# Designing a minibinder for a DUF1934 protein

How can one small helical protein match a surface that is part oily and part acidic? This site on a DUF1934 domain-containing protein from Clostridia sets tyrosines, methionines and branched hydrophobic side chains beside aspartates and glutamates. A binder has to cover nonpolar surface while leaving charged groups either a partner or access to water.

Target sequence: MKKDVLVRVKGVQTNDLGEKDTIELITPGQLFIRPDSYYILYNETEISGMEGTTTSLKVEPSRVTLNRMGTSTQKQTFEKGVLNQGCYVTPYGTMHISVIPSKVQVDLTDMGGSINLEYELQVGQEKISNNELSIIVTSH

Starting binder: GVEEEARGVWREFEELLREAVRKSRFQITELLYILVMRKYGLDPDDPEDLRRTKRIARALRRLYKRAKREQ

Co-folded model of the target and the binder:
């Protein structure tokens, strides 16, 4: 089952000096309803700096899997307290990125809702930032 | 030093970095790391190269933030 939705995405990245970068976008998307999961699909825009990229979120009660496809590619799994290594590919290079989430909060139903992630981002064994990702899905 | 190395990255990727300033960008820290490593051939699996990348990226971020304030 598929529904047209509005997807609101807010990302906050805080580096190891406490400096913040915030991006917020609102875009049309789709919510796919499956027996044990939801999928949220939307196209990135110029606002996110990833125009030409489609983002898919597989949403389970305690796990979120992000998959970006197109001009940038990325796959990243978020589970509270679990280190997961992903890969971020750009035209300028590839970086293997590990995340350790302190929060994976899923409040989603067939009618939409919210996803809130808080995680540490690492390259190698070095912390490079703390990230917050908030996604709000509303039915038309 | 790290400031001159950061200016080197800025010059090489100036169009990309100015576009990132103008449009904002998710994962800006990761982008800065990627550009530094590409410019200077640094290996993120080498702890010393990663530490050097971090220092240069901090200086590069200062250039990025200055450019954001000026637009």
């Amino acid at each position: 089952m598929k529904k047209d939705v509005l997807v609101r995405v807010k990302g906050v990245q805080t580096n190891d000096l406490g400096e913040k970068d915030t991006i917020e976008l609102i875009t049309p998307g789709q919510l796919f309803i499956r027996p044990d999961s939801y999928y949220i699909l939307y196209n990135e825009t110029e606002i996110s700096g990833m125009e030409g990229t489609t983002t898919s979120l597989k949403v389970e009660p305690s796990r979120v899997t992000l998959n970006r496809m197109g001009t940038s590619t990325q796959k990243q799994t978020f589970e509270k307290g679990v280190l997961n290594q992903g890969c971020y590919v750009t035209p300028y290079g590839t970086m293997h990125i590990s995340v350790i989430p302190s929060k994976v909060q899923v409040d989603l139903t067939d009618m939409g809702g919210s996803i809130n992630l808080e995680y540490e981002l690492q390259v190698g064994q070095e912390k490079i930032s703390n990230n917050e990702l908030s996604i709000i899905v509303t039915s038309h | 030093g790290v400031e001159e190395e950061a200016r080197g990255v800025w010059r090489e990727f100036e169009e990309l970095l100015r576009e990132a300033v103008r449009k904002s960008r998710f994962q800006i820290t990761e982008l800065l790391y990627i550009l530094v490593m590409r410019k200077y051939g640094l290996d993120p699996d080498d702890p010393e190269d990663l530490r050097r990348t971090k220092r240069i990226a901090r200086a590069l971020r200062r250039l990025y933030k200055r450019a954001k304030r000026e637009q």

All structures and binding effects here are computed predictions, with no experimental measurements behind them. Each design mutates the template, meaning the best binder so far, and is compared with it.

## 1. L16W and I34T

Problem: What happens when one hydrophobic side chain grows and another becomes small and polar?

Solution: With L16W and I34T, predicted affinity decreases sharply. Binder Trp16, in helix 2, keeps leucine's contact with target Tyr92 and adds Pro91. In helix 3, binder Ile34 nestles against target Tyr88, Tyr92, Gly93 and Met95, a patch that threonine only grazes. Lost packing is a likely cause, though the two mutations are not separated.

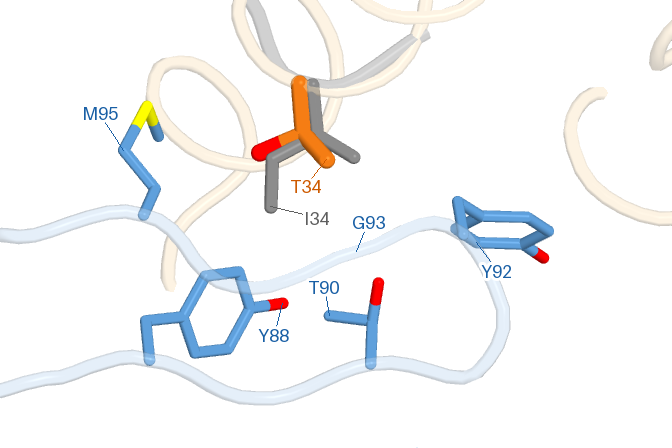
I34T, with the old side chain gray, the new one orange, and target residues including Tyr88, Tyr92 and Met95 blue. The close-ups each come from a single predicted structure, whose polar contacts are dashed; the text counts only contacts that most of the models share.

## 2. Q27Y

Problem: How does an aromatic ring fare in the loop before helix 3?

Solution: Q27Y reduces predicted binding. Binder Gln27 hydrogen-bonds to target Arg68. Tyrosine keeps that bond and adds one to target Gln74, but neighboring binder Phe26 loses its packing against target Leu25 and Ser48. The ring may make its contacts at the expense of the loop's fit.

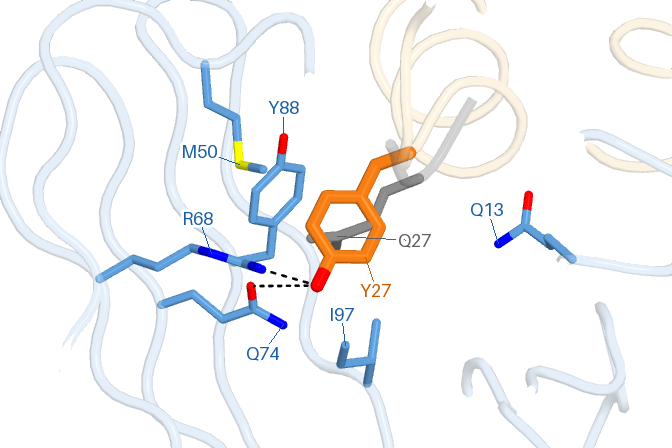
Q27Y near target Met50, Arg68, Gln74 and Tyr88.

## 3. Y33V

Problem: Can valine stand in for a tyrosine in helix 3?

Solution: Predicted affinity decreases with Y33V. Binder Tyr33 spans target Met95 and Ile128, while valine reaches only Met95. The long ring probably covers this hydrophobic stretch better, and valine is also a modest helix former.

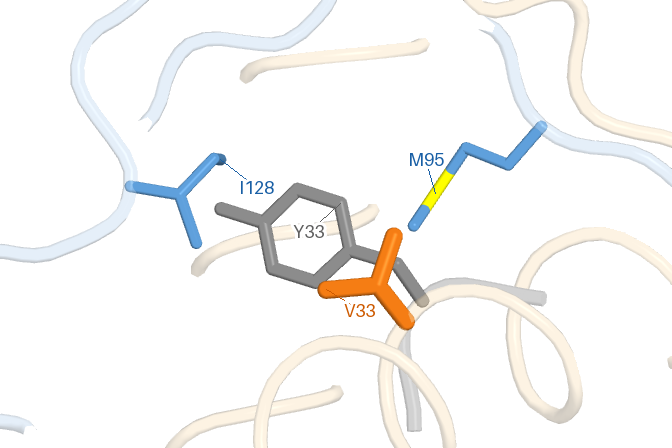
Y33V beside target Met95 and Ile128.

## 4. I34Y

Problem: Does tyrosine suit binder position 34?

Solution: I34Y lowers predicted affinity. Tyrosine gains hydrogen bonds to the backbone of target Tyr92 and Gly93 but gives up isoleucine's contact with target Tyr88. Binder Phe26 also loses its backbone hydrogen bond to target Ser48, suggesting that the larger side chain shifts how the binder sits.

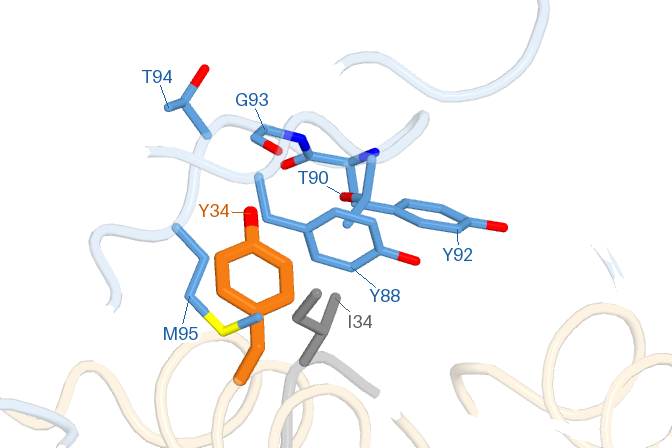
I34Y among target Tyr88, Tyr92, Gly93 and Met95.

## 5. Q27W and R38M

Problem: What if hydrophobic side chains replace two polar ones?

Solution: Together, Q27W and R38M greatly reduce predicted binding. In the template, Gln27 bonds to target Arg68, and Arg38 in helix 3 bonds to the backbone of target Tyr92. Methionine cannot donate such a bond, but this design has no reliably placed complex, so contacts cannot explain the result.

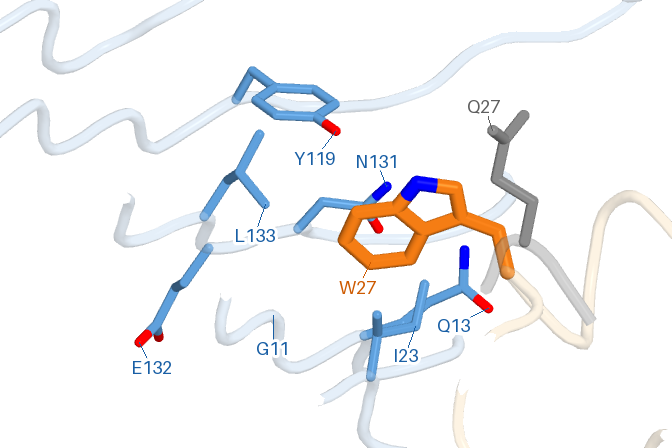
Q27W with target residues including Gln13, Ile23 and Tyr119.

## 6. L35F

Problem: Is leucine or phenylalanine the better partner for target Tyr92?

Solution: Predicted binding is reduced by L35F. Both side chains rest against target Tyr92 from helix 3, but the salt bridge between binder Lys23 and target Glu46 disappears. The ring finds no new partner and may nudge the binder aside, although contacts are also gained elsewhere.

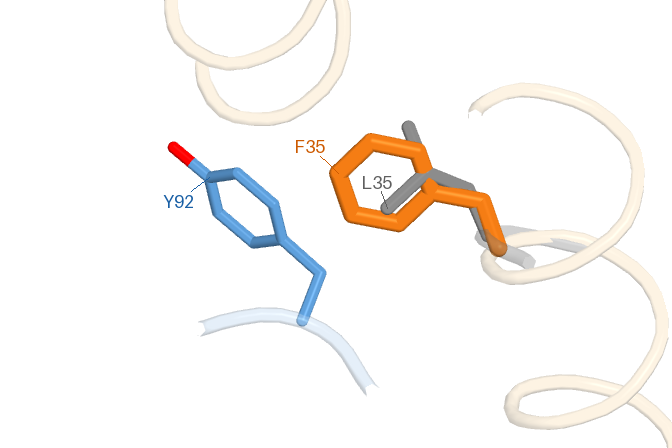
L35F next to target Tyr92.

## 7. R25M and Q27S

Problem: How does the binder loop respond to losing a charge and shortening a polar side chain?

Solution: R25M with Q27S decreases predicted affinity. Binder Arg25 hydrogen-bonds to the backbone of target Gly49, and binder Gln27 to target Arg68. Their replacements merely brush the surface, and binder Phe26 loses its backbone bond to target Ser48. Either mutation could be loosening the loop.

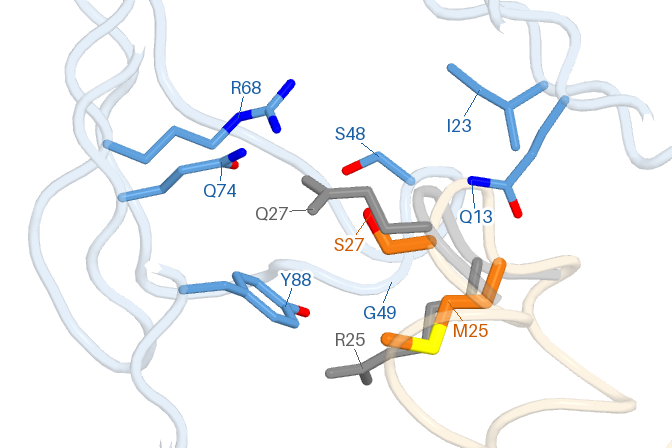
R25M and Q27S near target Ser48, Gly49, Arg68 and Tyr88.

## 8. S24L and I34W

Problem: What does extra bulk do in both the loop and helix 3?

Solution: Predicted affinity falls steeply with S24L and I34W. Binder residue 24 moves from target Ile23 to Gly49. Tryptophan keeps target Tyr92 and Met95 but loses Tyr88 and Gly93. Every replacement of binder Ile34 weakens the contact with target Tyr88, hinting that isoleucine's shape matters, though S24L may contribute here.

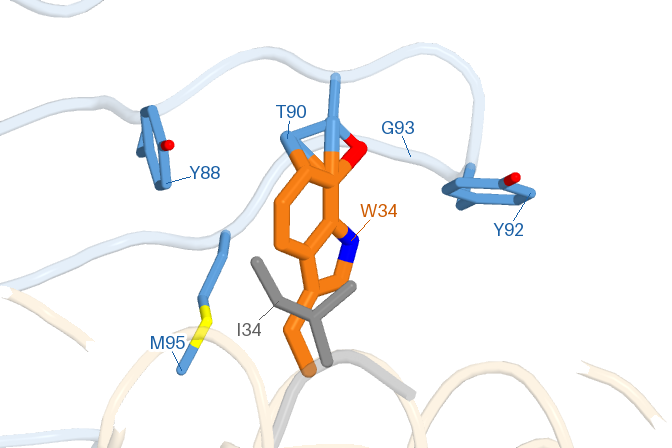
I34W beside target Tyr88, Tyr92 and Met95.

## 9. P44W

Problem: What does tryptophan do in the loop between helices 3 and 4?

Solution: P44W increases predicted affinity, and this design replaces the starting binder as the template. Binder Pro44 hardly reaches target Val123. Tryptophan lies against Val123 and Met95 and hydrogen-bonds to the backbone of target Thr94. Covering this underused hydrophobic surface apparently outweighs the loss of binder Met37's contact with target Met95.

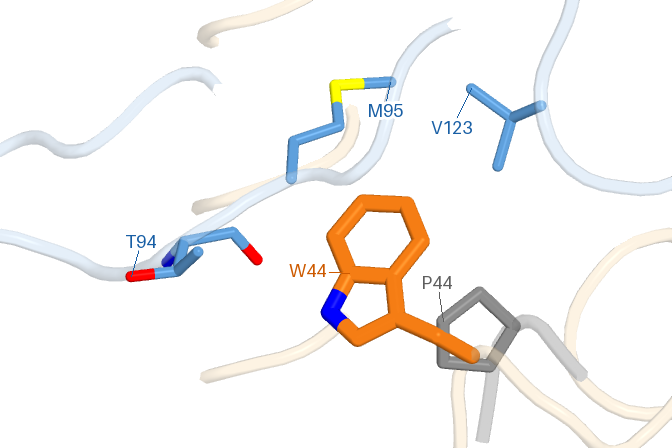
P44W with target Thr94, Met95 and Val123.

## 10. Q27P

Problem: What happens if proline constrains the loop at binder position 27?

Solution: Q27P causes a large decrease in predicted affinity. Glutamine's hydrogen bond to target Arg68 is gone, and proline only skims target Gln13. Binder Phe26 loses its packing with target Ser48 and Met50, so the restricted backbone probably reshapes the loop.

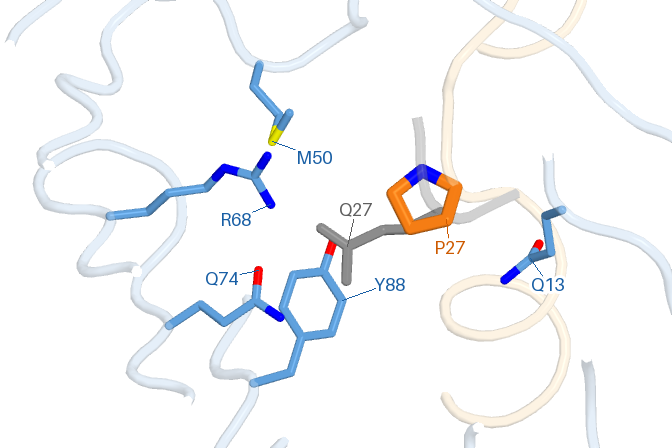
Q27P near target Gln13, Met50 and Arg68.

## 11. I28T and K65H

Problem: Would threonine and histidine suit the surroundings of target Asp21?

Solution: With I28T and K65H, predicted binding is reduced. Binder Ile28 leans on target Asp21 from the loop, and binder Lys65 in helix 4 forms a salt bridge with it in this template. Both replacements make only faint contact. Histidine is mostly neutral, so the lost charge pair is a plausible cause, though it is not tested alone.

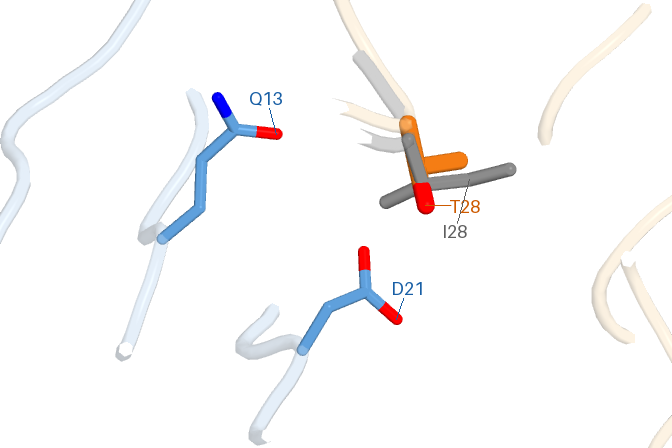
I28T beside target Gln13 and Asp21.

## 12. L50N

Problem: Can a polar residue of similar size replace a leucine in helix 4?

Solution: L50N decreases predicted affinity. Both side chains contact target Val123 and Glu126, so the contacts alone offer no explanation. An amide may simply be a poorer neighbor for valine, shedding water without gaining a hydrogen bond.

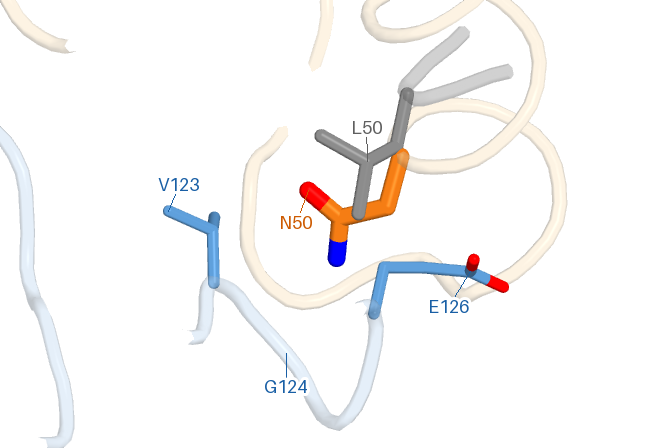
L50N near target Val123 and Glu126.

## 13. I28M

Problem: Does a longer, flexible side chain matter at binder position 28?

Solution: I28M leaves predicted binding essentially unchanged, and the template keeps isoleucine. Methionine makes only glancing contact with target Gln13 and Asp21, suggesting that isoleucine's packing against Asp21 is worth little.

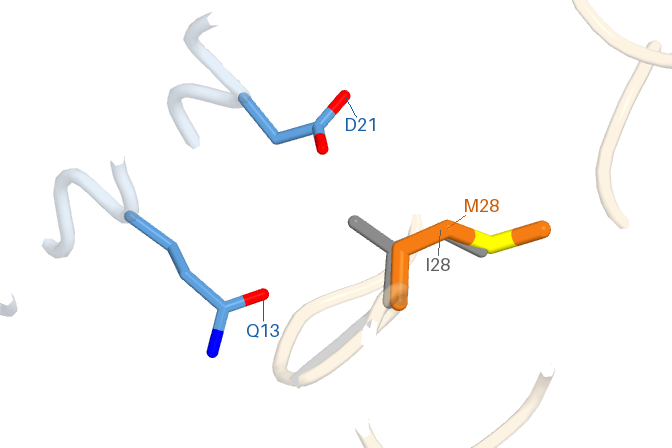
I28M with target Gln13 and Asp21.

## 14. L35M and L50V

Problem: Are two binder leucines interchangeable with other hydrophobic residues?

Solution: Predicted affinity drops with L35M and L50V. Methionine loses leucine's steady contact with target Tyr92, while valine still meets target Val123 and Glu126. That points toward binder position 35, but the shorter valine may share the cost.

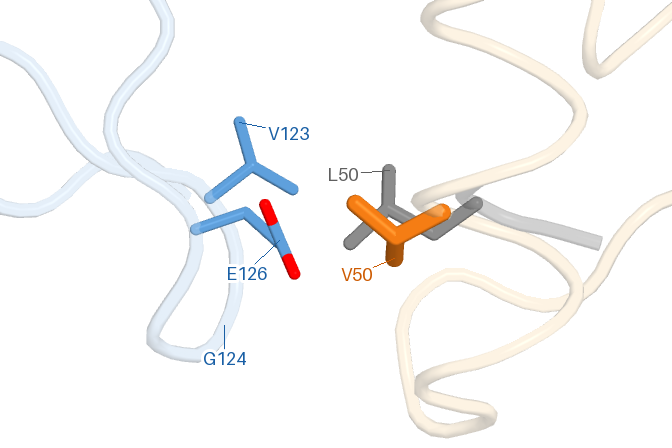
L50V beside target Val123 and Glu126.

## 15. E14P and T29I

Problem: What follows from placing proline in helix 2 and isoleucine at the start of helix 3?

Solution: Predicted binding improves with E14P and T29I, and both enter the template. Binder residue 14 has no lasting target contact before or after. Binder Ile29 keeps the backbone hydrogen bond to target Gln13 and trades threonine's side-chain bond for packing against that residue. This trade may be favorable, though proline could also act through the binder's fold.

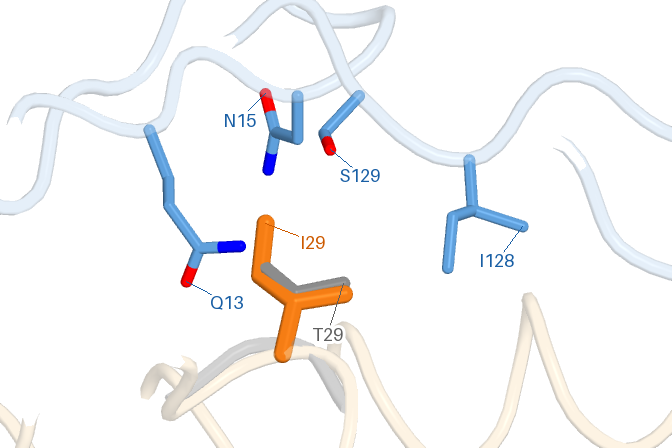
T29I among target Gln13, Asn15 and Ile128.

## 16. I28S

Problem: How does a small polar residue fare at binder position 28?

Solution: I28S increases predicted affinity and is carried forward. In this template, Ile28 contacts target Asp21 and makes a backbone hydrogen bond to target Gln13, whereas serine just grazes Gln13. The loop rearranges: binder Arg25 exchanges its hydrogen bonds for a salt bridge with target Glu46, and binder Phe26 leaves target Val9 and gains Asp21 and Thr22. The benefit probably comes through these neighbors.

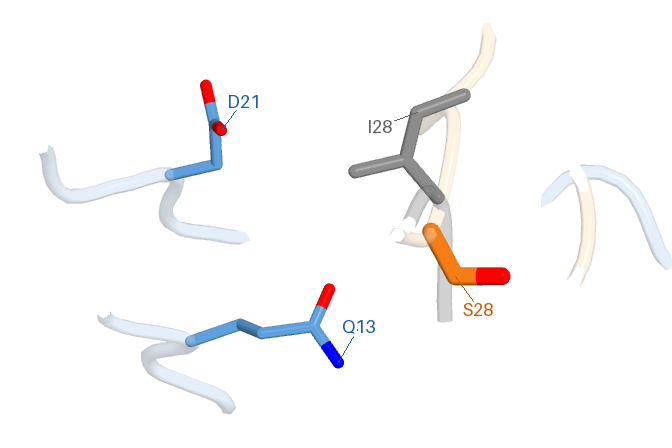
I28S near target Gln13 and Asp21.

## 17. S24M and R61Y

Problem: What do a loop methionine and a helix 4 tyrosine change?

Solution: S24M with R61Y reduces predicted binding. Binder Ser24 scarcely meets target Ile47, and methionine finds no stable partner. Binder Arg61 forms salt bridges with target Glu19 and Asp21. Tyrosine touches both but cannot balance their charge, which is the likelier source of the loss.

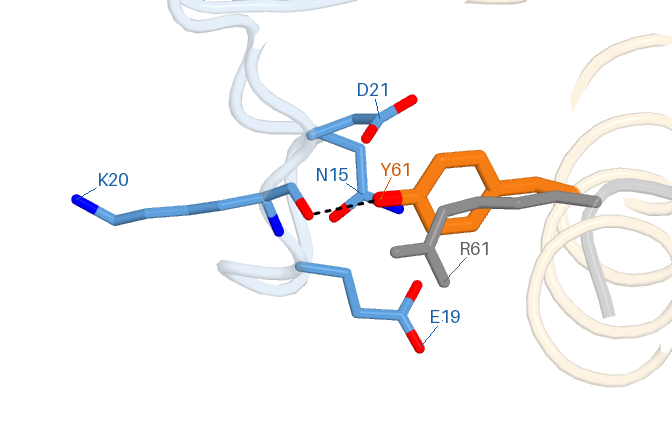
R61Y beside target Glu19 and Asp21.

## 18. K54R

Problem: Does the kind of positive charge matter at binder position 54?

Solution: Predicted binding is about the same with K54R, so lysine stays. From helix 4, binder Lys54 forms salt bridges with target Asp16 and Glu126, while arginine keeps only the latter. The contacts do not explain why this costs so little.

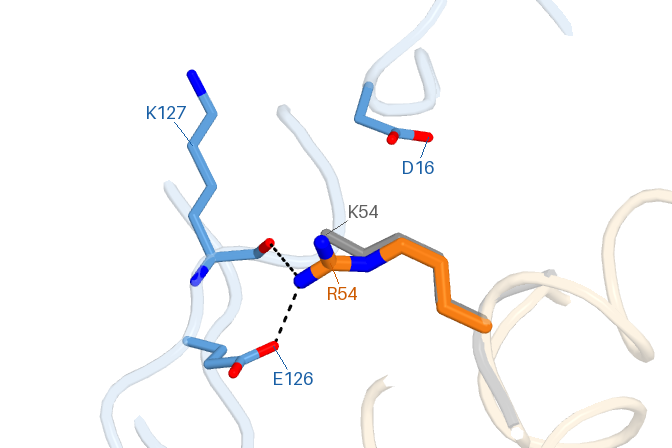
K54R with target Asp16, Glu126 and Lys127.

## The final design

The best binder overall is design 16, which carries E14P, I28S, T29I and P44W. Its predicted binding is greatly improved over the start, and its interface is modelled with confidence.

Final sequence: GVEEEARGVWREFPELLREAVRKSRFQSIELLYILVMRKYGLDWDDPEDLRRTKRIARALRRLYKRAKREQ

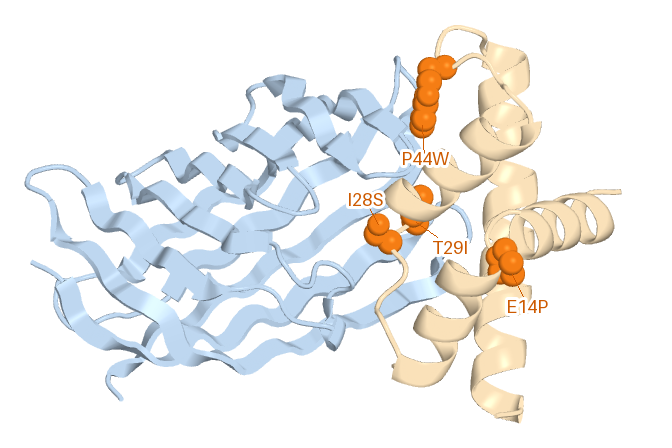
The final complex, with the target pale blue, the binder pale orange and the mutated side chains as orange spheres.

## What this target wants from a binder

The predictions favor well-fitted hydrophobic cover over target Tyr88, Tyr92, Met95, Val123 and Ile128. On the binder, that means a long aromatic at 33, isoleucine at 34, leucines at 35 and 50, and tryptophan at 44. Binder Ile29 and Glu30 hydrogen-bond to target Gln13, and binder Arg38 to the backbone of target Tyr92.

The target's acidic edge, formed by Asp16, Glu19, Asp21 and Glu126, pairs with positive side chains at binder positions 54, 58, 61 and 65. In the binder loop, the predictions favor a small serine at 28 alongside Arg25 and Phe26. Every design replacing binder Gln27 reduces predicted binding, even though it is not among the final contacts.

The changes to avoid, by these predictions, are larger rings at binder positions 34 and 35, proline or aromatics at 27, a polar amide at 50, and neutral residues in place of the charges facing the acidic edge.